# Tuning a nanobody against a single-stranded DNA-binding protein

The target is the single-stranded DNA-binding protein from Thermoleophilia.

Target sequence: MSTSGPAVNSITLVGHLTSDPVLRNLQDGRSVCDMRLAVNDPRDQPPLYIDVATFGASAEACAKYLAKGRQIAVTGRLLYREWEADDGTRRSKHQVVGRVRFGARPDDAGQPADTEQPAESESEVEAF

Starting nanobody, numbered sequentially: EVQLVESGGGLVQAGGSLRLSCVASGIISDDDLLAWYRQPPGNERDWVATIYRSTIDYADSVKGRFTVSRDNAKNTLYLQMNSLEPEDTATYYCWDLEDQIWGQGTLVTVSS

Folding the sequences together gives this model.
């Protein structure tokens, strides 16, 4: 008979989406948004790639407003899942479930804040 | 902690108008994604509209009749509802993506 002790499962990541988010519904009608995040390594190692999911109104917002390349921050829990595929092979993945905050858009990141030119920077972008 | 408080609901005849307000206890800005949802009696909560930066989107059922706006100086999100129909009867909620919180809701009843 097992006893439980204290546990902490908390993860915070900032990275960029590797593909467009995918919205789907669970059997109980709740929305889920599946995303895949690339988190760059500051020592030029290969990026961390991790699946991310969020639910409900957050899922709907993510699916509507995010796209490949967009930066997000996620705070949540790291989950481990196992299942048997139709061919009988055992599969597993890690997934972060949590809250999502939208980060800078790729085109926003392309505008340098160089040399403090007063009030010029975004005028042509806003004409859109 | 951040709180959202909706107000402005009430009883109105079909064809009428109402303006709902949602006041946030914290600072809101254009980078915050805010939304209106509604829950008709006995039904699930449905998306109504979202405002994020310069983008405002509406559910097809309210497009052309409802208008979302925000006043960041007052930390307030608005929903102007015109040409109301009995099908618009619901409790209306505002929602904030960053904190993933809901307000308490404000009831709108549209009589025929």
């Amino acid at each position: 008979m097992s006893t439980s002790g204290p546990a902490v499962n908390s993860i915070t990541l900032v990275g960029h989406l590797t593909s467009d988010p995918v919205l789907r519904n669970l059997q109980d009608g709740r929305s889920v948004c599946d995303m895949r995040l690339a988190v760059n390594d500051p020592r030029d190692q290969p990026p961390l790639y991790i699946d991310v999911a969020t639910f409900g109104a957050s899922a709907e917002a993510c699916a509507k407003y995010l796209a490949k390349g967009r930066q997000i921050a996620v705070t949540g829990r790291l989950l481990y899942r196992e299942w048997e595929a139709d061919d009988g092979t055992r599969r597993s993945k890690h997934q972060v479930v949590g809250r999502v905050r939208f980060g800078a858009r790729p085109d926003d990141a392309g505008q340098p804040a160089d040399t403090e030119q007063p009030a010029e920077s975004e005028s042509e972008v806003e004409a859109f | 902690e951040v709180q959202l408080v909706e107000s402005g609901g009430g009883l109105v005849q079909a064809g009428g108008s109402l303006r709902l307000s949602c006041v946030a206890s914290g600072i809101i800005s254009d980078d915050d994604l805010l939304a209106w949802y509604r829950q008709p009696p006995g039904n699930e909560r449905d998306w109504v509209a979202t405002i994020y930066r310069s983008t405002i989107d509406y559910a097809d059922s309210v497009k052309g009749r409802f208008t979302v706006s925000r006043d960041n100086a007052k930390n307030t999100l608005y929903l102007q509802m015109n040409s109301l129909e009995p099908e618009d009867t619901a409790t209306y909620y505002c929602w904030d993506l960053e904190d993933q919180i809901w307000g308490q809701g404000t009831l709108v009843t549209v009589s025929s």

All structures and shifts in binding described here come from computation, and none has been measured.

## Mutant 1: Y52→V and D57→L

In the binder's CDR2, Y52 lies against target Y65 and F102 and hydrogen-bonds to R70, while D57 touches target K64 and hydrogen-bonds to Y65. Replacing both is expected to give a much weaker binder than the starting design. No reliable pose emerges, but neither new side chain can supply those hydrogen bonds.

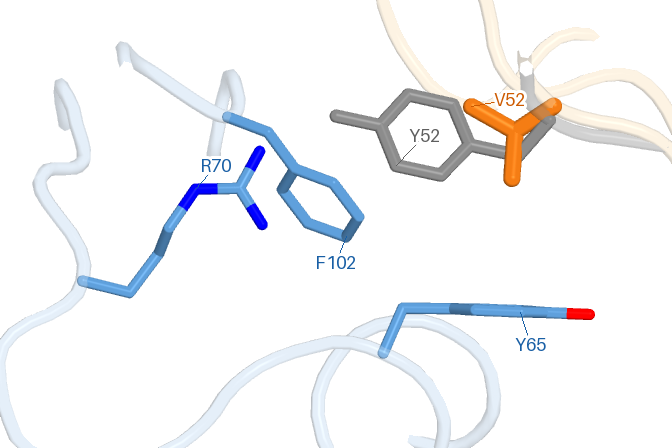
Y52→V overlaid on the earlier pose, with the old side chain gray, the new one orange, and target Y65, R70 and F102 blue. Only one of the repeated predictions is pictured each time, with dashes for its possible hydrogen bonds; a bond that most other predictions lack is treated as absent in the text.

## Mutant 2: D57→N and L97→F

Binder D57 sits against target K64 and Y65, and L97, in CDR3, meets target S58 and F102. The prediction is a weaker binder. Its placement is uncertain; losing the acid beside a lysine or adding bulk at 97 could be responsible.

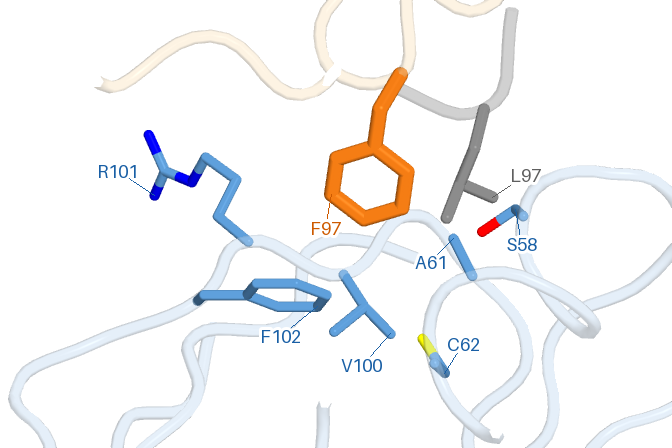
L97→F among target S58, A61, V100 and F102.

## Mutant 3: L33→Y and Y52→R

L33, in the binder's CDR1, touches target A61, Y65 and F102, sharing both rings with binder Y52. This mutant is expected to bind far more weakly and cannot be placed reliably. Tyrosine may crowd the patch, and arginine would bring positive charge toward target R70.

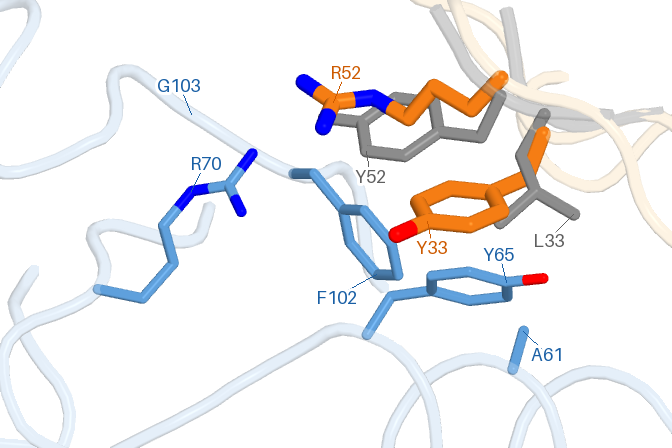
L33→Y and Y52→R on the earlier pose, near target Y65, R70 and F102.

## Mutant 4: I56→L and E98→A

Binder I56 has no persistent target contact, whereas E98 forms a salt bridge with target R101. The pair is expected to make a stronger binder and becomes the running best. A98 still touches R101 without the bridge, L56 stays off the interface, and binder W47 leaves target K64. These contacts do not explain the gain.

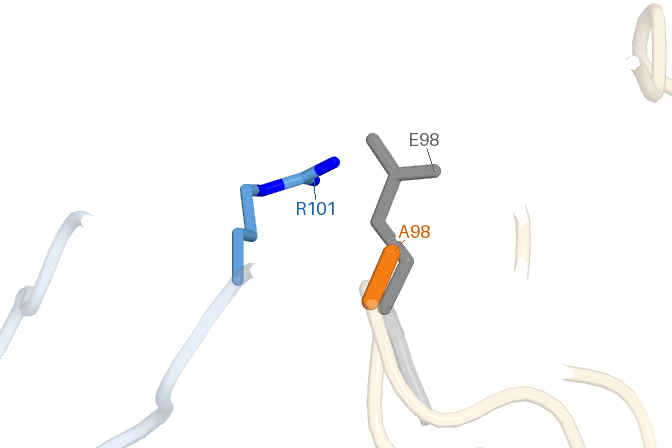
E98→A beside target R101.

## Mutant 5: L97→W and A98→Q

In the running best, L97 rests on target S58 and F102, and A98 on target R101. Enlarging both is predicted to weaken binding greatly. There is no dependable pose, though this stretch of CDR3 may simply lack the room.

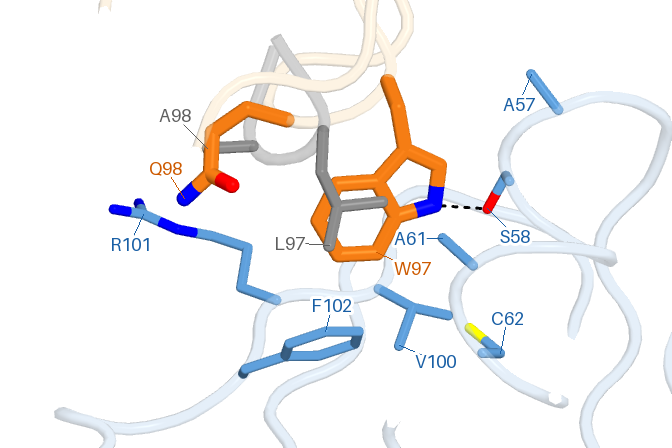
L97→W and A98→Q with target S58, R101 and F102.

## Mutant 6: L97→Q

Binder L97, against target S58 and F102, now changes alone. A stronger binder is expected, and glutamine is carried forward. Q97 keeps the F102 contact and hydrogen-bonds to the backbone of target V100. Binder A98 gains a backbone hydrogen bond to target R101, and binder R53 meets the like-charged target R105, while binder L33 loses target A61. The amide probably helps by satisfying a backbone group that leucine cannot.

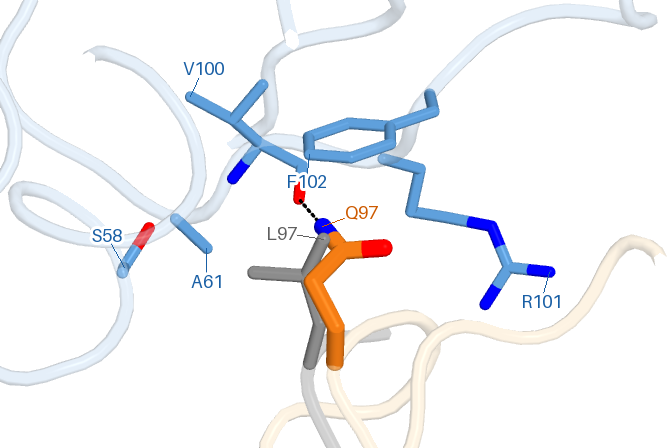
L97→Q near target S58, V100 and F102.

## Mutant 7: Q97→F

Phenylalanine replaces the binder glutamine that bonds to target V100 and touches F102. This is expected to be a weaker binder. The ring reaches target S58, A61, C62, V100 and F102, but the hydrogen bonds from binder positions 97 and 98 disappear. Broader packing apparently fails to compensate.

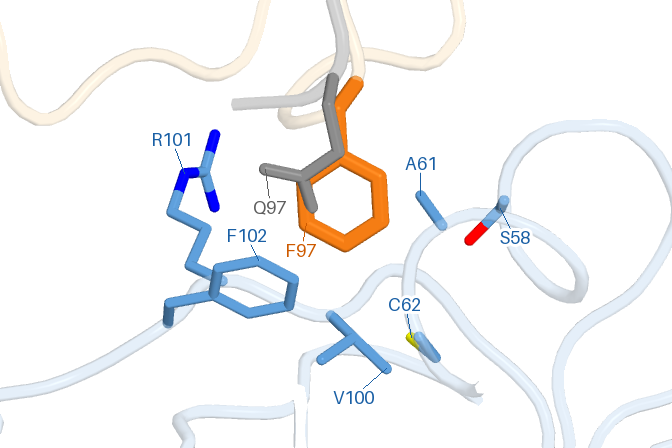
Q97→F amid target S58, A61, C62, V100 and F102.

## Mutant 8: T55→K

Binder T55 only grazes target Y65. With lysine, predicted binding is essentially unchanged, so the running best stands. K55 does lie against Y65, but that added contact seems to be worth little alone.

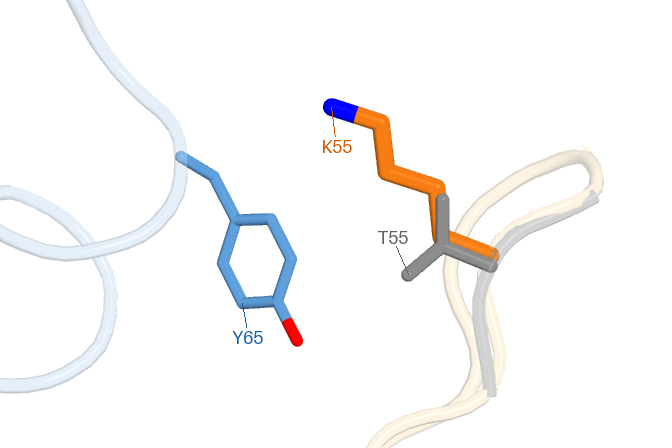
T55→K next to target Y65.

## Mutant 9: L33→V

Binder L33 leans on target Y65 and F102. Shortening it yields what is expected to be a weaker binder. V33 touches both rings, and binder W47 regains target K64, so no missing contact explains this. Perhaps valine fills the space less snugly.

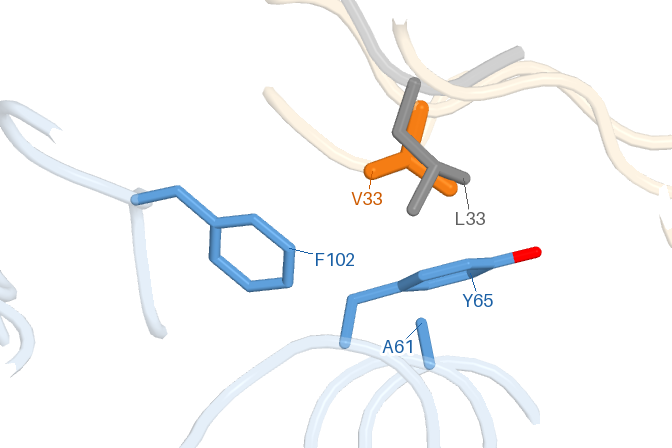
L33→V with target A61, Y65 and F102.

## Mutant 10: L33→Q and Y52→Q

Both binder residues touch target Y65, with L33 also meeting target F102 and Y52 bonding to target R70. The double glutamine is expected to be a far weaker binder. Its pose is unresolved, but flexible polar side chains plausibly cover an aromatic patch poorly.

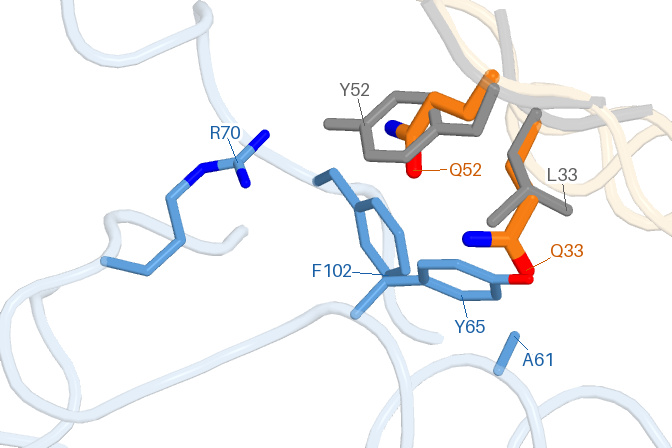
L33→Q and Y52→Q on the earlier pose, beside target Y65, R70 and F102.

## Mutant 11: Q97→F and A98→W

Binder Q97 bonds to the target V100 backbone, and A98 makes a backbone hydrogen bond to target R101. Predicted binding falls sharply, leaving no trustworthy pose. Since Q97→F alone costs less, tryptophan probably adds its own penalty, perhaps through crowding.

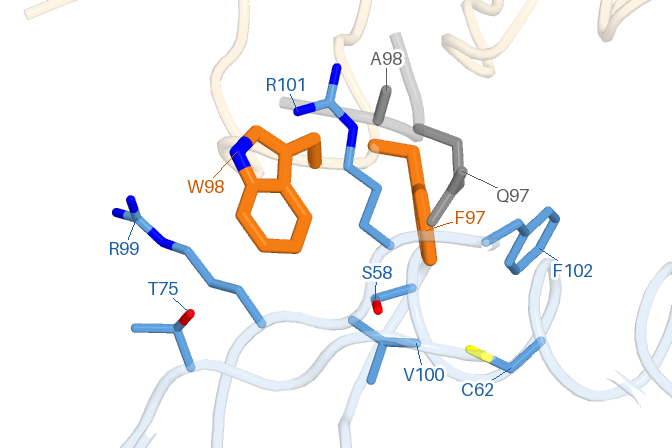
Q97→F and A98→W near target R99, V100, R101 and F102.

## Mutant 12: Q97→V and Q100→M

Both binder glutamines hydrogen-bond to the backbone of target V100; Q100 also bonds to target S58 and touches R99. A much weaker binder is expected. The complex cannot be modelled with confidence, but two hydrophobic replacements would presumably forfeit those bonds.

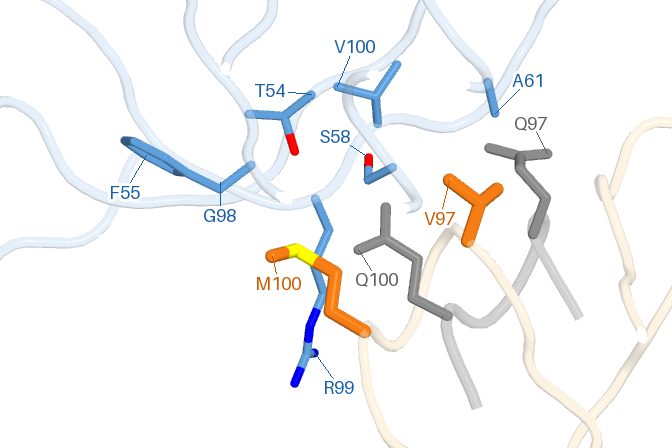
Q97→V and Q100→M around target S58, R99 and V100.

## Mutant 13: D57→I

In the running best, D57 forms a salt bridge with target K64 and a hydrogen bond with target Y65. This single change is expected to make a far weaker binder. Although no pose is secure, isoleucine can make neither interaction, suggesting that polar chemistry matters here.

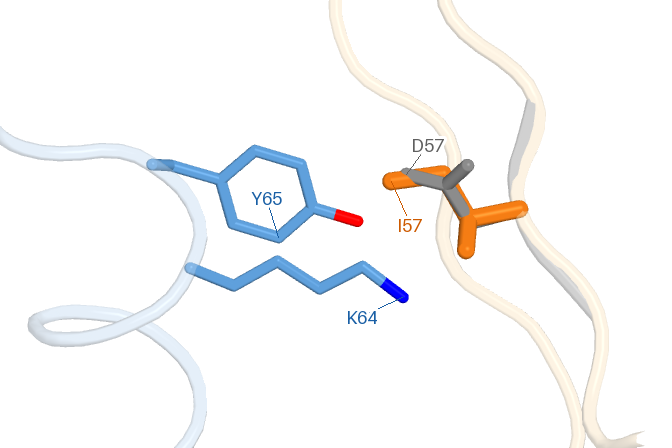
D57→I on the earlier pose, with target K64 and Y65.

## Mutant 14: Y52→T

Binder Y52 rests on target Y65 and bonds to target R70. Threonine is predicted to weaken binding severely. T52 holds no lasting contact and the nanobody shifts: its R53 and D57 lose packing, while its W47 and T50 gain contacts with target K64 and Y65, respectively. The long aromatic side chain seems to anchor CDR2.

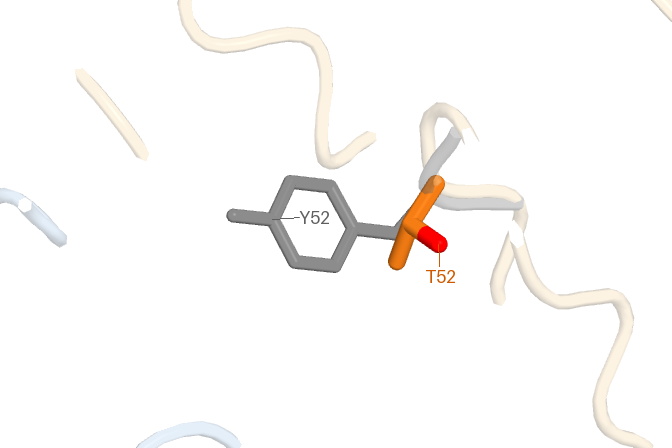
Y52→T with the old binder overlaid on the new pose and no target residue near enough to draw.

## Mutant 15: T50→I

Binder T50 is another neighbor of target Y65. With isoleucine, the design is expected to be a much weaker binder. I50 still touches Y65, so the contacts leave the drop unexplained; extra bulk or the missing hydroxyl may matter.

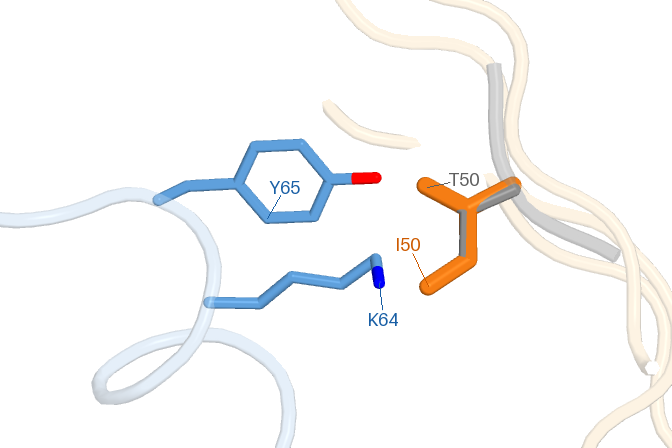
T50→I beside target K64 and Y65.

## Mutant 16: D99→E

Binder D99 forms a salt bridge with target R101. The longer acid is expected to bind about equally well and is not kept. E99 preserves the bridge, which may be enough, even though binder A98 loses its backbone hydrogen bond and binder R53 its packing against target R105.

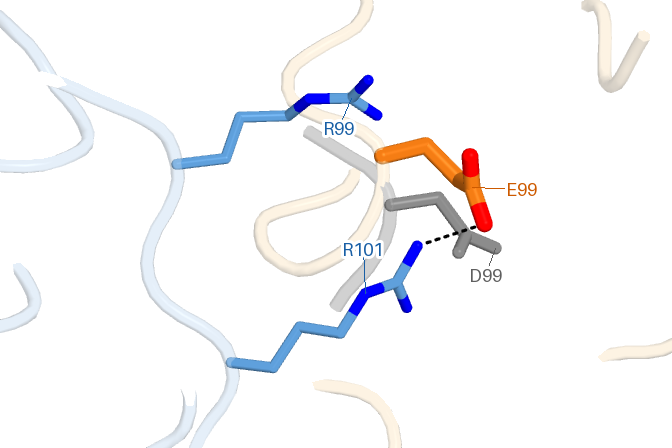
D99→E with target R99 and R101.

## Mutant 17: Y52→W and A98→P

Binder Y52 engages target Y65 and R70, while A98 has its backbone bond to target R101. Here the expectation is a weaker binder. P98 retains a backbone bond, and W52 covers target Y65 and F102 but makes no bond to R70. That loss is a plausible cause, though proline could contribute.

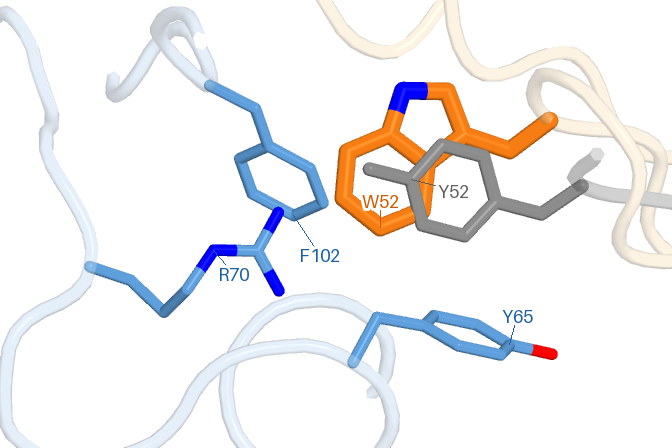
Y52→W among target Y65, R70 and F102.

## Mutant 18: L33→V and R53→K

Binder L33 contacts target Y65 and F102, and R53 sits near the positive charges of target R70 and R105, touching the latter. Binding is predicted to weaken. V33 keeps its partners, while K53 has no stable contact. L33→V alone behaves similarly, so lysine offers no evident rescue.

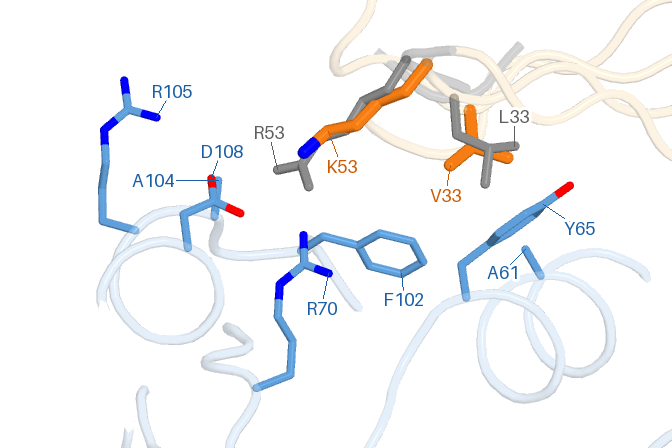
L33→V and R53→K near target Y65, R70, F102 and R105.

## Mutant 19: T55→K and Q100→D

Binder T55 brushes target Y65; Q100 touches target R99 and bonds to S58 and the V100 backbone. This mutant is expected to be a stronger binder and becomes the running best. K55 lies against Y65, and D100 stays on R99 without glutamine's hydrogen bonds. Because T55→K alone makes little difference, aspartate probably contributes, alone or with the lysine. Its charge may suit target R99 and R101, both now salt-bridged by binder D99.

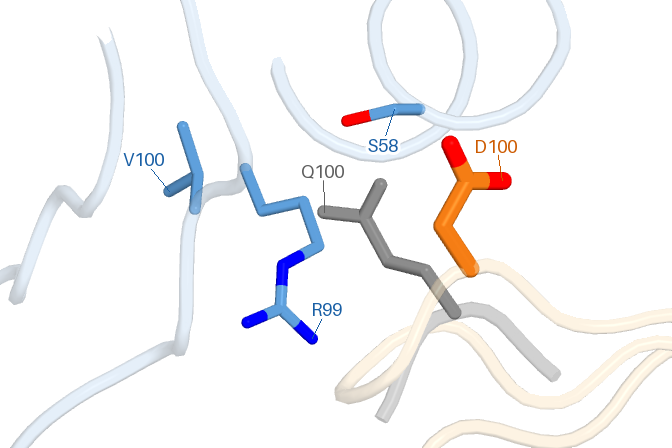
Q100→D with target S58, R99 and V100.

## What this target wants

Mutant 19 is the overall best, carrying T55→K, I56→L, L97→Q, E98→A and Q100→D. It is expected to be a much stronger binder than the start, with moderate confidence in the modelled interface.

Final sequence: EVQLVESGGGLVQAGGSLRLSCVASGIISDDDLLAWYRQPPGNERDWVATIYRSKLDYADSVKGRFTVSRDNAKNTLYLQMNSLEPEDTATYYCWDQADDIWGQGTLVTVSS

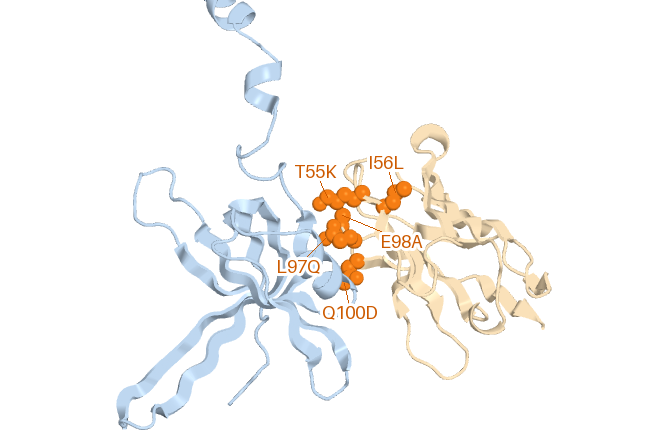
The final complex, with the target pale blue, the binder pale orange, and side chains that differ from the start as orange spheres.

Around target Y65 and F102, the predictions favor the binder's original residues: leucine at 33, threonine at 50, a tyrosine at 52 that also reaches target R70, and aspartate at 57 beside target K64. Binder Y37, W95 and W102 pack around target A57, though they remain untested.

Along target R99 to F102, the predictions favor a polar, compact CDR3: glutamine at 97 to bond to the target backbone, and acids at 99 and 100 near the arginines. Alanine at 98 also fits, although neither it nor D100 is tested alone.

They argue against shrinking binder positions 33 or 52, placing isoleucine at 50 or 57, and loading 97 or 98 with aromatic rings. At 97 especially, a well-placed hydrogen bond is predicted to be worth more than wider hydrophobic contact.